# Fitting an antibody to a HicA toxin

A lone tyrosine sits on one of the target's strands, among arginines, lysines and histidines, with an aspartate-bearing helix further along the chain. The target is a HicA-family addiction module toxin from the Parcubacteria group, and the binder is an antibody Fv.

Target sequence: MSPKQKLLNARELTSLAKQVGFVLSRQKGSHMIFYHATGTRLTIPDHGSKPLHPKIVKRILKDIDDATTP

Starting design: VH: QVHLVQSGSELKKPGASVKVSCKASGYLENIDALKWVRQAPGQGLEWMGWIIPDIGMLAYAQGFTGRFVFSLDTSVDTAFLEISSLKTEDTGIYYCATEEDDDDDDDDDEEEIKEVWGRGTLVTVSS VL: QSVLTQPPSASGTPGQSVNISCSGSSSNIKRHSVYWYQQLPGTAPKLLIYRDDQRPSGVPDRFSGSKSDTSASLAISGLRSEDEADYYCATTQKGRAHMLFGGGTKLTVL

The predicted pose of the binder on its target:
Amino acid sequence: MSPKQKLLNARELTSLAKQVGFVLSRQKGSHMIFYHATGTRLTIPDHGSKPLHPKIVKRILKDIDDATTP
Amino acid sequence: QVHLVQSGSELKKPGASVKVSCKASGYLENIDALKWVRQAPGQGLEWMGWIIPDIGMLAYAQGFTGRFVFSLDTSVDTAFLEISSLKTEDTGIYYCATEEDDDDDDDDDEEEIKEVWGRGTLVTVSS
Amino acid sequence: QSVLTQPPSASGTPGQSVNISCSGSSSNIKRHSVYWYQQLPGTAPKLLIYRDDQRPSGVPDRFSGSKSDTSASLAISGLRSEDEADYYCATTQKGRAHMLFGGGTKLTVL
């Protein structure tokens, strides 16, 4: 089975972010803004359960990974 | 666009205190984090820490966990750095910086990071 | 120990390209996002590059960032006299609430 491209929505990304220590700071319009104790800022567009654009998902996953790996 | 206006130069003696201000000329409620950076004369940049007012998170870099206090007063859109028991080694330029909030409800594009820096406050500590 | 090492100086002539290196480790550059700052004489730092290779609005595309393993590089093409400044790389350190800055590179344009 080929690797599948990840199609994640805001709820799933928020769950991942919170699991690794991001805290919701504020919501501005459709964007949720999170901070990690390392100082990393993360913005997740809140489109509910709709999958986010793959470029946005890739950026968010990189920012989560950036905050959490030694 | 937010502009950060920092207080004027300070000349102090060792043992005194100083309080540097960083006023947002714009919408401080749109600023979600503020960072402090020190630059000693002729030297590089040192990150001092940050404040996230909405969630009560404060962090001080190693070496800045004693005499340095960050605070924020949203009623006057101003952040403060207070340094107590000043030492000659505290001489330098103190910058405040923050990310400009440019969120857009229609925006499906990748988030851009913009930073806004104050012009710095020179603090001179000498006998 | 986390240290970001930059050459203390670099130079070029107008129209030339230069690279400014930033050497780190697996605990900083390899793992975390790299940022680049320009500091013109007597001014505050300005963000040039974030997330290794992204430019904020208003930064010309002749500034570019790259990263390979534990090293990062800022490339400046089409050098201009106004590019004469100090350049700093930066990254985060795991478990610390601050950004680690390199020592800076003074760029001279002759």

All structures and binding changes here are computed, and none is confirmed by measurement. Numbering runs sequentially along each chain, not by an antibody scheme. Binder residues are marked heavy or light; unmarked residues are the target's. Each variant is compared with its parent sequence, the best design up to that point.

## 1. Heavy D54N

Q: The starting design has no reliable docked position, so heavy Asp54 in CDR-H2 has no defined partners. Does D54N leave the predicted prospects of binding intact?

A: Yes, and it greatly improves them. Heavy Asn54 rests against Ser25 and hydrogen-bonds to its backbone. An amide can donate a hydrogen bond where a carboxylate cannot, which may help anchor the loop. This variant becomes the parent sequence.

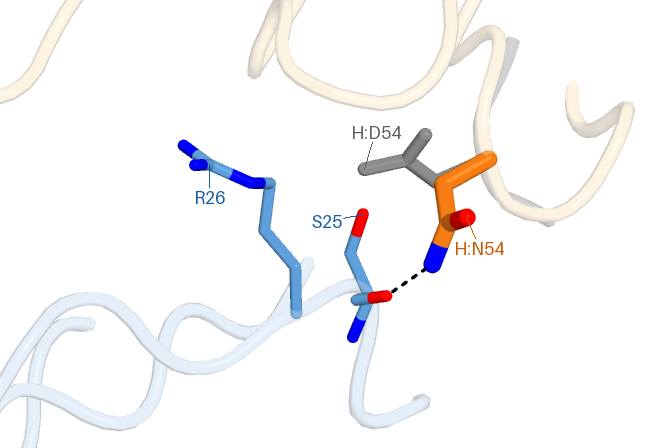
Heavy D54N near Ser25 and Arg26, with the old side chain gray, the new one orange and target residues blue. Throughout, dashed lines are the polar contacts of just the one model drawn; a bond that most other predictions lack is treated as absent in the text.

## 2. Light T92R and K94N

Q: In CDR-L3, light Thr92 has no lasting contact and light Lys94 lies against Pro70. Does predicted binding survive T92R and K94N intact?

A: Yes, and it improves. Light Arg92 reaches Thr38 and hydrogen-bonds to the Asp66 backbone, while light Asn94 lies against Thr69. Arginine's reach and charge plausibly suit this acidic helix end, though either swap could be responsible. Both carry forward.

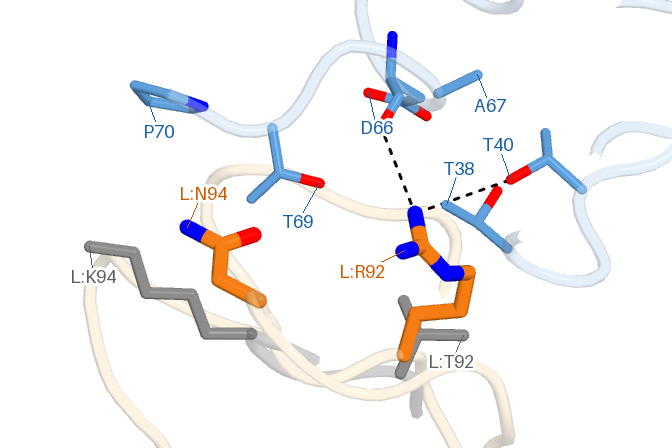
Light T92R and K94N near Thr38, Asp66, Thr69 and Pro70.

## 3. Heavy D101T and D107Y, light R92V

Q: In CDR-H3, heavy Asp101 hydrogen-bonds to Lys28 and His31, and heavy Asp107 grazes His47. Light Arg92 holds Thr38 and Asp66. Could these three swaps weaken the interaction?

A: Yes, it is predicted to weaken sharply. Heavy Thr101 gives up His31 for a bond to Arg41, and neither heavy Tyr107 nor light Val92 finds a regular partner. Losing the arginine's reach may contribute. The parent sequence stays.

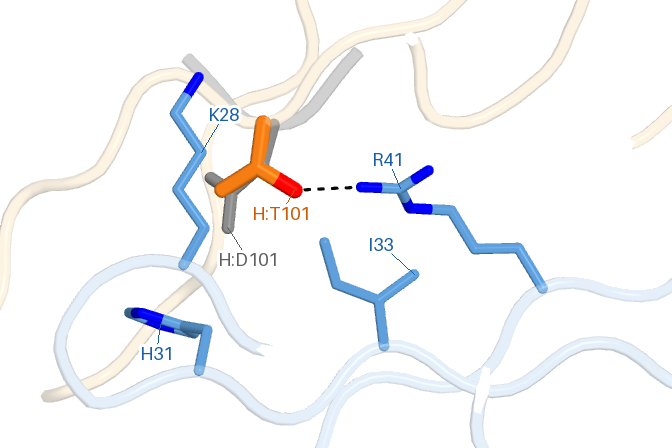
Heavy D101T near Lys28, His31 and Arg41.

## 4. Heavy A33E, N54Q and D107L

Q: Heavy Ala33 in CDR-H1 touches Tyr35, heavy Asn54 bonds to the Ser25 backbone, and heavy Asp107 brushes His47. What do these swaps do to predicted affinity?

A: They lower it and are dropped. Heavy Glu33 still touches Tyr35, heavy Leu107 settles on nothing, and heavy Gln54 meets Ser25 without the hydrogen bond. The longer amide may fit less well, though it is not tested alone.

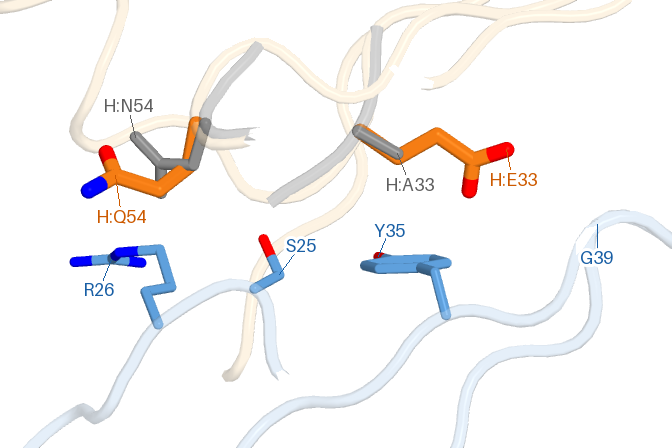
Heavy N54Q and A33E near Ser25, Arg26 and Tyr35.

## 5. Heavy D101L and D106S

Q: Heavy Asp101 sits against Lys28 and His31, bonding to both, while heavy Asp106 skims Ser30. Do D101L and D106S leave modelled binding intact?

A: Yes, essentially untouched. Heavy Leu101 keeps both neighbours and its backbone bond to Lys28; heavy Ser106 has no partner. The aspartate at heavy 101 forms no salt bridge in this parent sequence, so packing may be enough to replace it. Neither swap is kept.

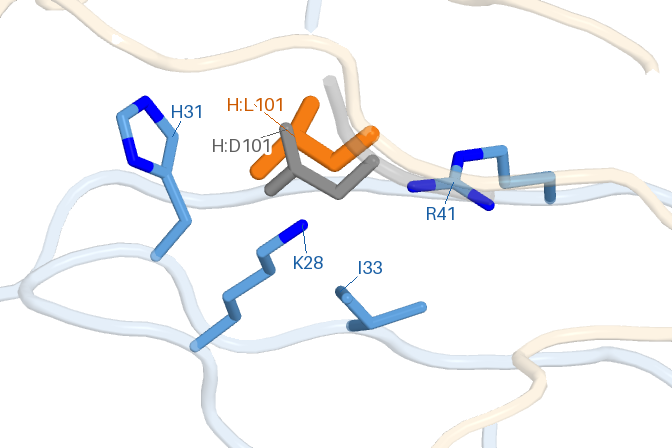
Heavy D101L near Lys28, His31 and Arg41.

## 6. Heavy I55L, light S33Y and Q54R

Q: Heavy Ile55 lies on Val23 and Ser25, light Ser33 in CDR-L1 just reaches Lys62 and Asp66, and light Gln54 in CDR-L2 has no stable contact. Does predicted binding survive these swaps?

A: Yes, and it improves. Light Tyr33 lies along Lys62, Asp63 and Asp66, hydrogen-bonding to both aspartates. Heavy Leu55 adds Tyr35 to its neighbours, while light Arg54 remains unengaged. Nearby, heavy Asp32 trades an Arg41 salt bridge for a hydrogen bond to Tyr35. A ring with a hydroxyl seems well suited to the polar helix face, but the credit is shared. All three enter the parent sequence.

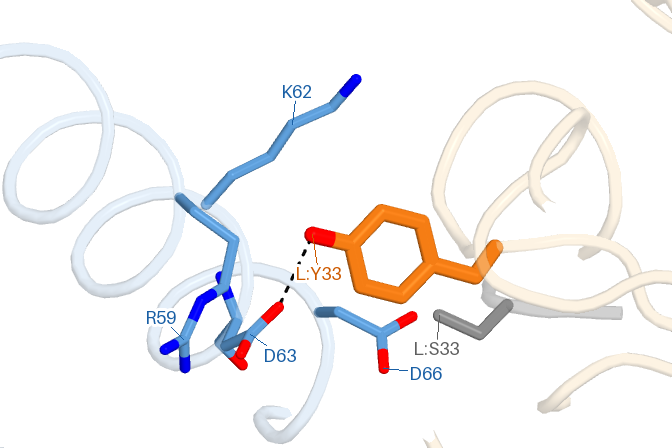
Light S33Y near Lys62, Asp63 and Asp66.

## 7. Heavy A33L and D101W, light R96S

Q: Heavy Asp101 now forms salt bridges with Arg26, Lys28 and Arg41. Heavy Ala33 touches Tyr35, and the light Arg96 backbone bonds to Thr69. Could these swaps weaken the interaction?

A: Yes, the prediction is weaker binding. Heavy Trp101 merely leans on Arg41, light Ser96 loses Thr69, and heavy Leu33 adds Gly39. Removing an acid from among three basic side chains is a likely cost. The parent sequence stays.

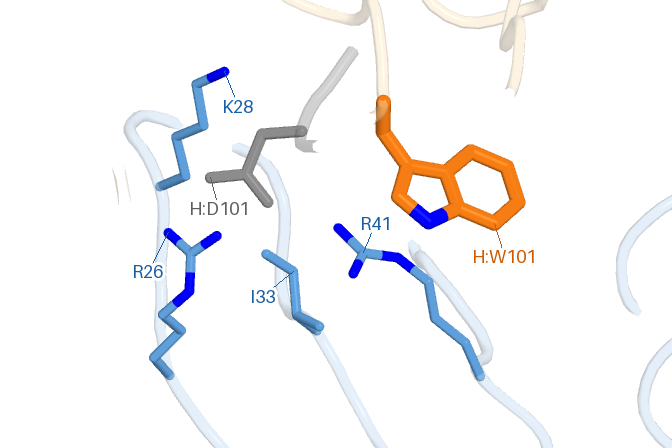
Heavy D101W near Arg26, Lys28 and Arg41.

## 8. Light Y33P and R96G

Q: Light Tyr33 spans Lys62, Asp63 and Asp66, and light Arg96 bonds to Thr69. What do Y33P and R96G do to computed affinity?

A: They lower it and are discarded. Neither new residue holds the target, and the binder shifts position. Proline has no hydroxyl or backbone NH to offer, which probably helps explain the lost grip on the helix.

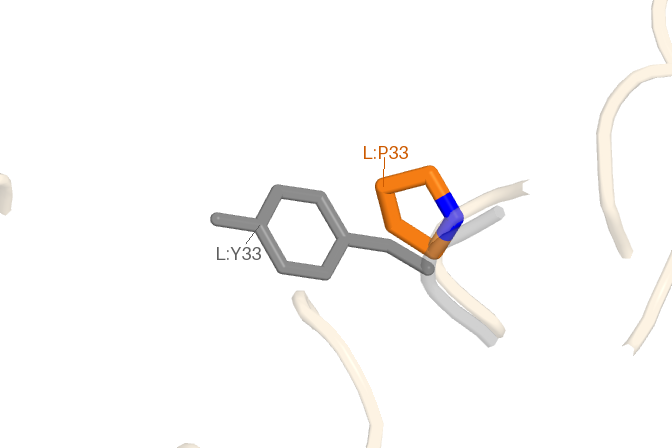
Light Y33P, with the old binder laid onto the new pose and no target residue close enough to draw.

## 9. Heavy D105W and D107Y

Q: Heavy Asp105 grazes Ser30 and His31, while heavy Asp107 hydrogen-bonds to His47. Do D105W and D107Y leave predicted binding intact?

A: Yes, it is about the same. Heavy Trp105 spreads across His31, Thr43, Pro45 and Arg59, and heavy Tyr107 meets Pro45 and His47 without the hydrogen bond. The contacts do not explain why this extra packing brings no gain. The parent sequence stays.

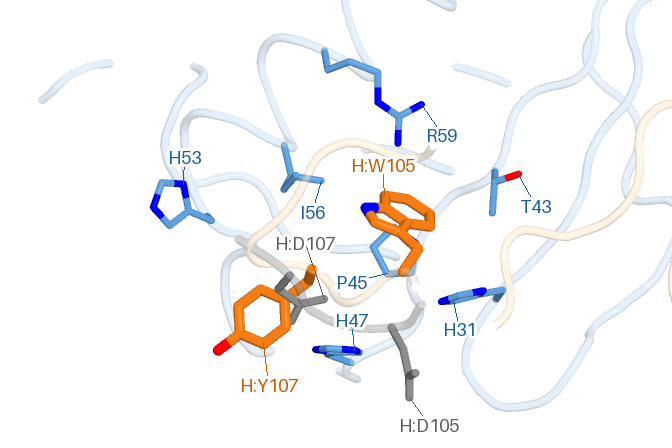
Heavy D105W and D107Y near His31, Pro45, His47 and Arg59.

## 10. Heavy Y27F and D108V, light H32F

Q: Heavy Tyr27 has no regular partner, and heavy Asp108 skims His53 and Lys55. Light His32 hydrogen-bonds to Asp66 and touches Thr69. Does modelled binding survive these swaps?

A: No, it weakens, so they are dropped. Heavy Phe27 stays unengaged and heavy Val108 brushes Ile56. Light Phe32 meets Asp66 without bonding to it, suggesting that the histidine's ring nitrogens matter here.

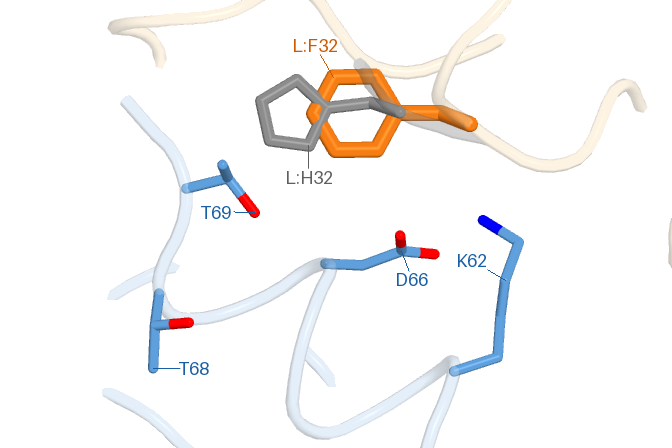
Light H32F near Asp66 and Thr69.

## 11. Heavy D101F

Q: Heavy Asp101 pairs with Arg26, Lys28 and Arg41. Could D101F alone weaken the interaction?

A: Yes, it likely weakens it. Heavy Phe101 lies against His31 and Arg41, but the salt bridges are gone. Heavy Glu99 and Glu111 pair with Arg41 instead, apparently without making up the loss. Unlike the earlier leucine, this swap removes an aspartate already engaged with the basic cluster. The parent sequence stays.

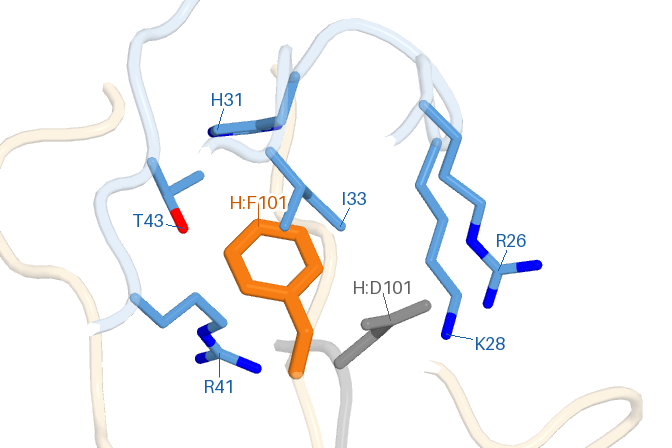
Heavy D101F near Arg26, Lys28, His31 and Arg41.

## 12. Heavy A33L and D103W, light H32T

Q: Heavy Ala33 touches Tyr35, heavy Asp103 forms a salt bridge with Lys28, and light His32 holds Asp66 and Thr69. What do these swaps do to predicted affinity?

A: They lower it greatly and are discarded. Heavy Leu33 keeps Tyr35, heavy Trp103 exchanges the salt bridge for packing against His31, and light Thr32 loses both partners. Giving up polar anchors on both chains may explain the size of the drop.

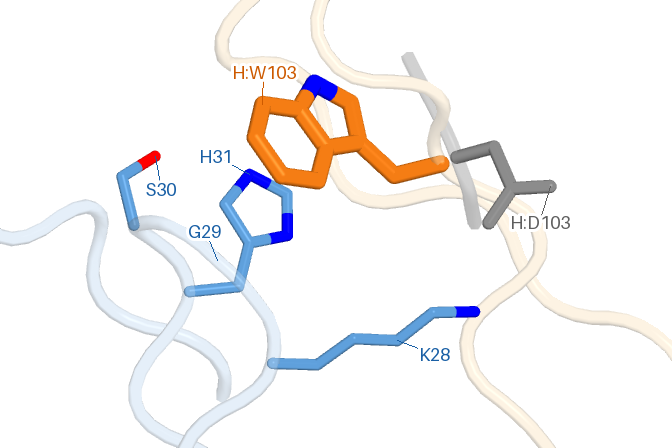
Heavy D103W near Lys28, Ser30 and His31.

## 13. Heavy N54S and K114G, light A97P

Q: Heavy Asn54 hydrogen-bonds to Ser25, heavy Lys114 has no lasting contact, and light Ala97 skims Ala37 and Thr38. Do these swaps leave computed binding intact?

A: No, they impair it. Heavy Ser54 still bonds to Ser25, heavy Gly114 remains unengaged, and light Pro97 also grazes Gly39. These contacts do not explain the decline. Glycine and proline may alter loop shape, and heavy Leu55 does lose Tyr35. The parent sequence stays.

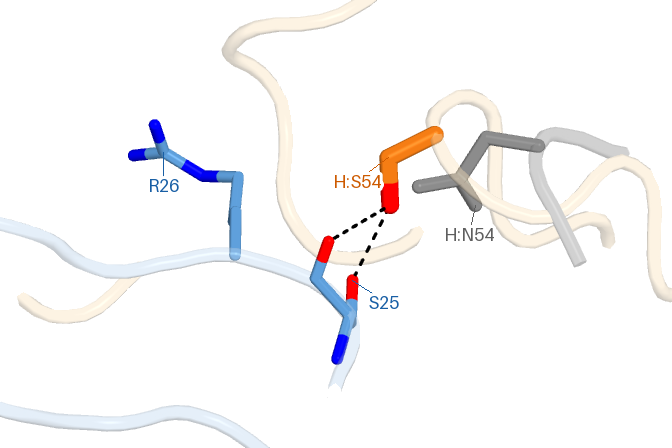
Heavy N54S near Ser25 and Arg26.

## 14. Heavy D101S

Q: Heavy Asp101 bridges Arg26, Lys28 and Arg41. Does predicted binding survive D101S intact?

A: No, it weakens, and the swap is dropped. Heavy Ser101 hydrogen-bonds to Arg41 and, through its backbone, to Lys28. Since both a small polar residue and a bulky ring fall short in this parent sequence, the missing charge is the likeliest cause.

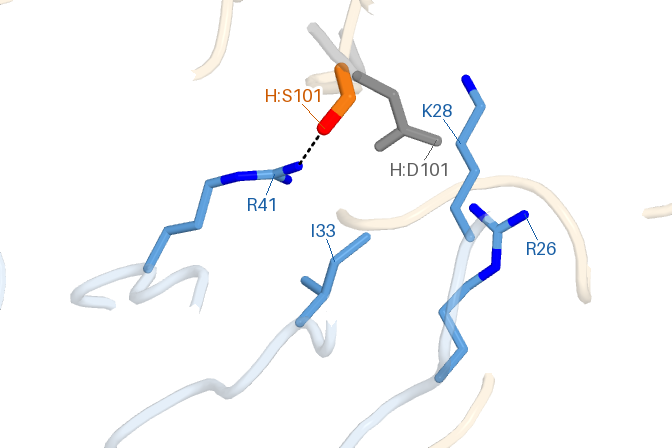
Heavy D101S near Arg26, Lys28 and Arg41.

## 15. Heavy D109Q, light G95W

Q: Heavy Asp109 brushes Ile56, while light Gly95 bonds backbone to backbone with Thr69 and Pro70. Could these swaps weaken the interaction?

A: Yes, weaker binding is expected. Heavy Gln109 still brushes Ile56, but light Trp95 loses the backbone bonds and only grazes Pro70. Glycine probably lets the target's tail come closer than a bulky ring allows. The parent sequence stays.

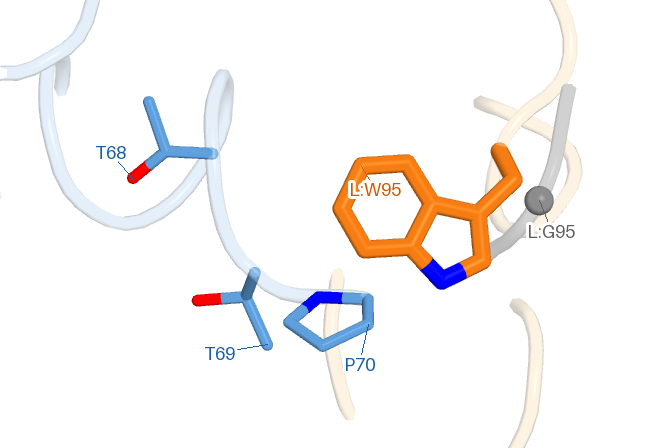
Light G95W near Thr68, Thr69 and Pro70.

## 16. Light Y33R and N94Q

Q: Light Tyr33 lies along Lys62, Asp63 and Asp66, and light Asn94 touches Thr69 and Pro70. What do Y33R and N94Q do to modelled affinity?

A: They lower it and are not kept. Light Arg33 forms a salt bridge with Asp63 and bonds to the Arg59 backbone, but packs against Lys62 only. Light Gln94 loses Thr69. The salt bridge may not repay the loss of tyrosine's broad face, especially beside two positive target residues.

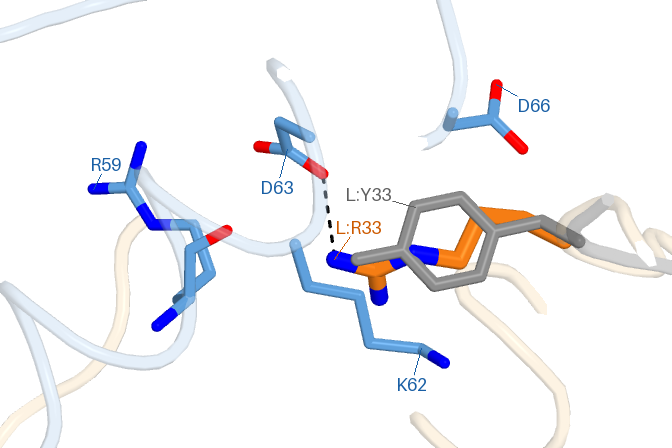
Light Y33R near Arg59, Lys62, Asp63 and Asp66.

## 17. Heavy A33M, light R31N and R96G

Q: Light Arg31 forms a salt bridge with Asp65 and hydrogen-bonds to Thr68. Heavy Ala33 touches Tyr35, and light Arg96 bonds to Thr69. Do these swaps leave predicted binding intact?

A: No, they impair it. Heavy Met33 adds Gly39, but light Asn31 and Gly96 keep only glancing contacts. Asparagine presumably lacks the length and charge to hold Asp65, though the swaps cannot be separated. The parent sequence stays.

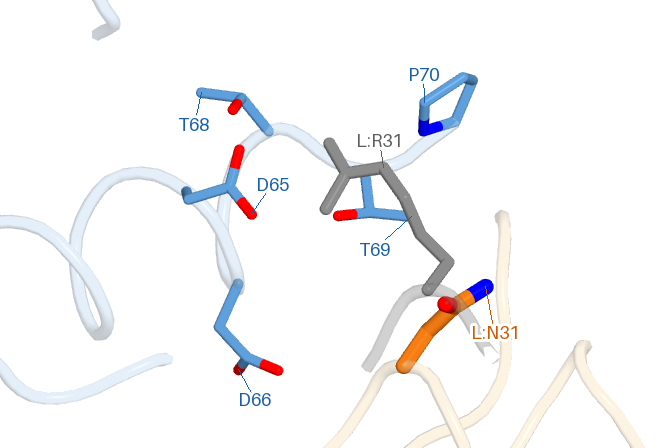
Light R31N near Asp65, Asp66, Thr68 and Thr69.

## 18. Heavy D101E, light R31N and R92D

Q: Heavy Asp101 pairs with the basic cluster and light Arg31 with Asp65. Light Arg92 now forms a salt bridge with Asp66 and bonds to Thr38 and Thr40. Does computed binding survive these swaps?

A: No, it weakens sharply, and the binder shifts position. Heavy Glu101 retains a salt bridge only with Arg41, light Asn31 just reaches Asp66, and light Asp92 has no partner. Replacing both arginines, one with an acid, probably undoes the charge match at the helix end. The parent sequence stays.

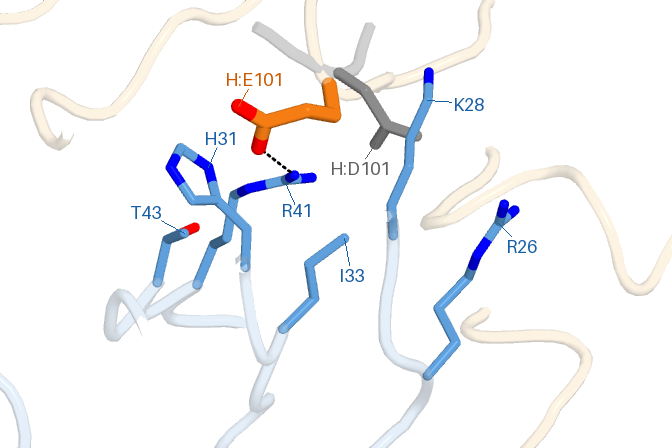
Heavy D101E near Arg26, Lys28, His31 and Arg41.

## The resulting design

The best design is variant 6, carrying heavy D54N and I55L with light S33Y, Q54R, T92R and K94N. It is predicted to bind far better than the start, with a confidently modelled interface.

Final design: VH: QVHLVQSGSELKKPGASVKVSCKASGYLENIDALKWVRQAPGQGLEWMGWIIPNLGMLAYAQGFTGRFVFSLDTSVDTAFLEISSLKTEDTGIYYCATEEDDDDDDDDDEEEIKEVWGRGTLVTVSS VL: QSVLTQPPSASGTPGQSVNISCSGSSSNIKRHYVYWYQQLPGTAPKLLIYRDDRRPSGVPDRFSGSKSDTSASLAISGLRSEDEADYYCATRQNGRAHMLFGGGTKLTVL

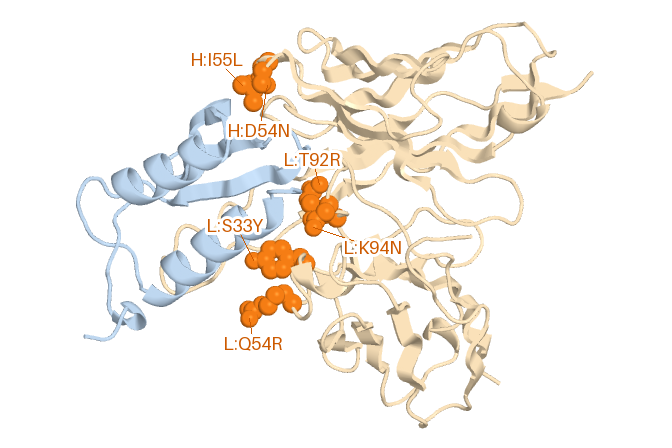
The whole final complex, with the target pale blue, the binder pale orange and side chains that differ from the start as orange spheres.

## What this target wants

The predictions favor acids facing the target's basic strands. Aspartate at heavy 101, among Arg26, Lys28 and Arg41, has direct support from single swaps; heavy Asp32 and Asp103 add salt bridges to Arg26 and Lys28. Beside this patch, the predictions favor asparagine at heavy 54 for Ser25, with heavy Ala33 and Leu55 against Tyr35.

On the helix and tail, they favor hydrogen-bond donors: arginines at light 31 and 92 for Asp65 and Asp66, histidine at light 32 and tyrosine at light 33. Glycine at light 95 appears to leave room for backbone pairing. These preferences are less certain because they come from combined swaps.

The predictions argue against neutralizing paired charges, placing an acid opposite Asp66, or trading polar anchors for bulky rings. More packing alone does not guarantee a predicted gain; this target appears to favor side chains that match its local charge and reach a hydrogen-bond partner.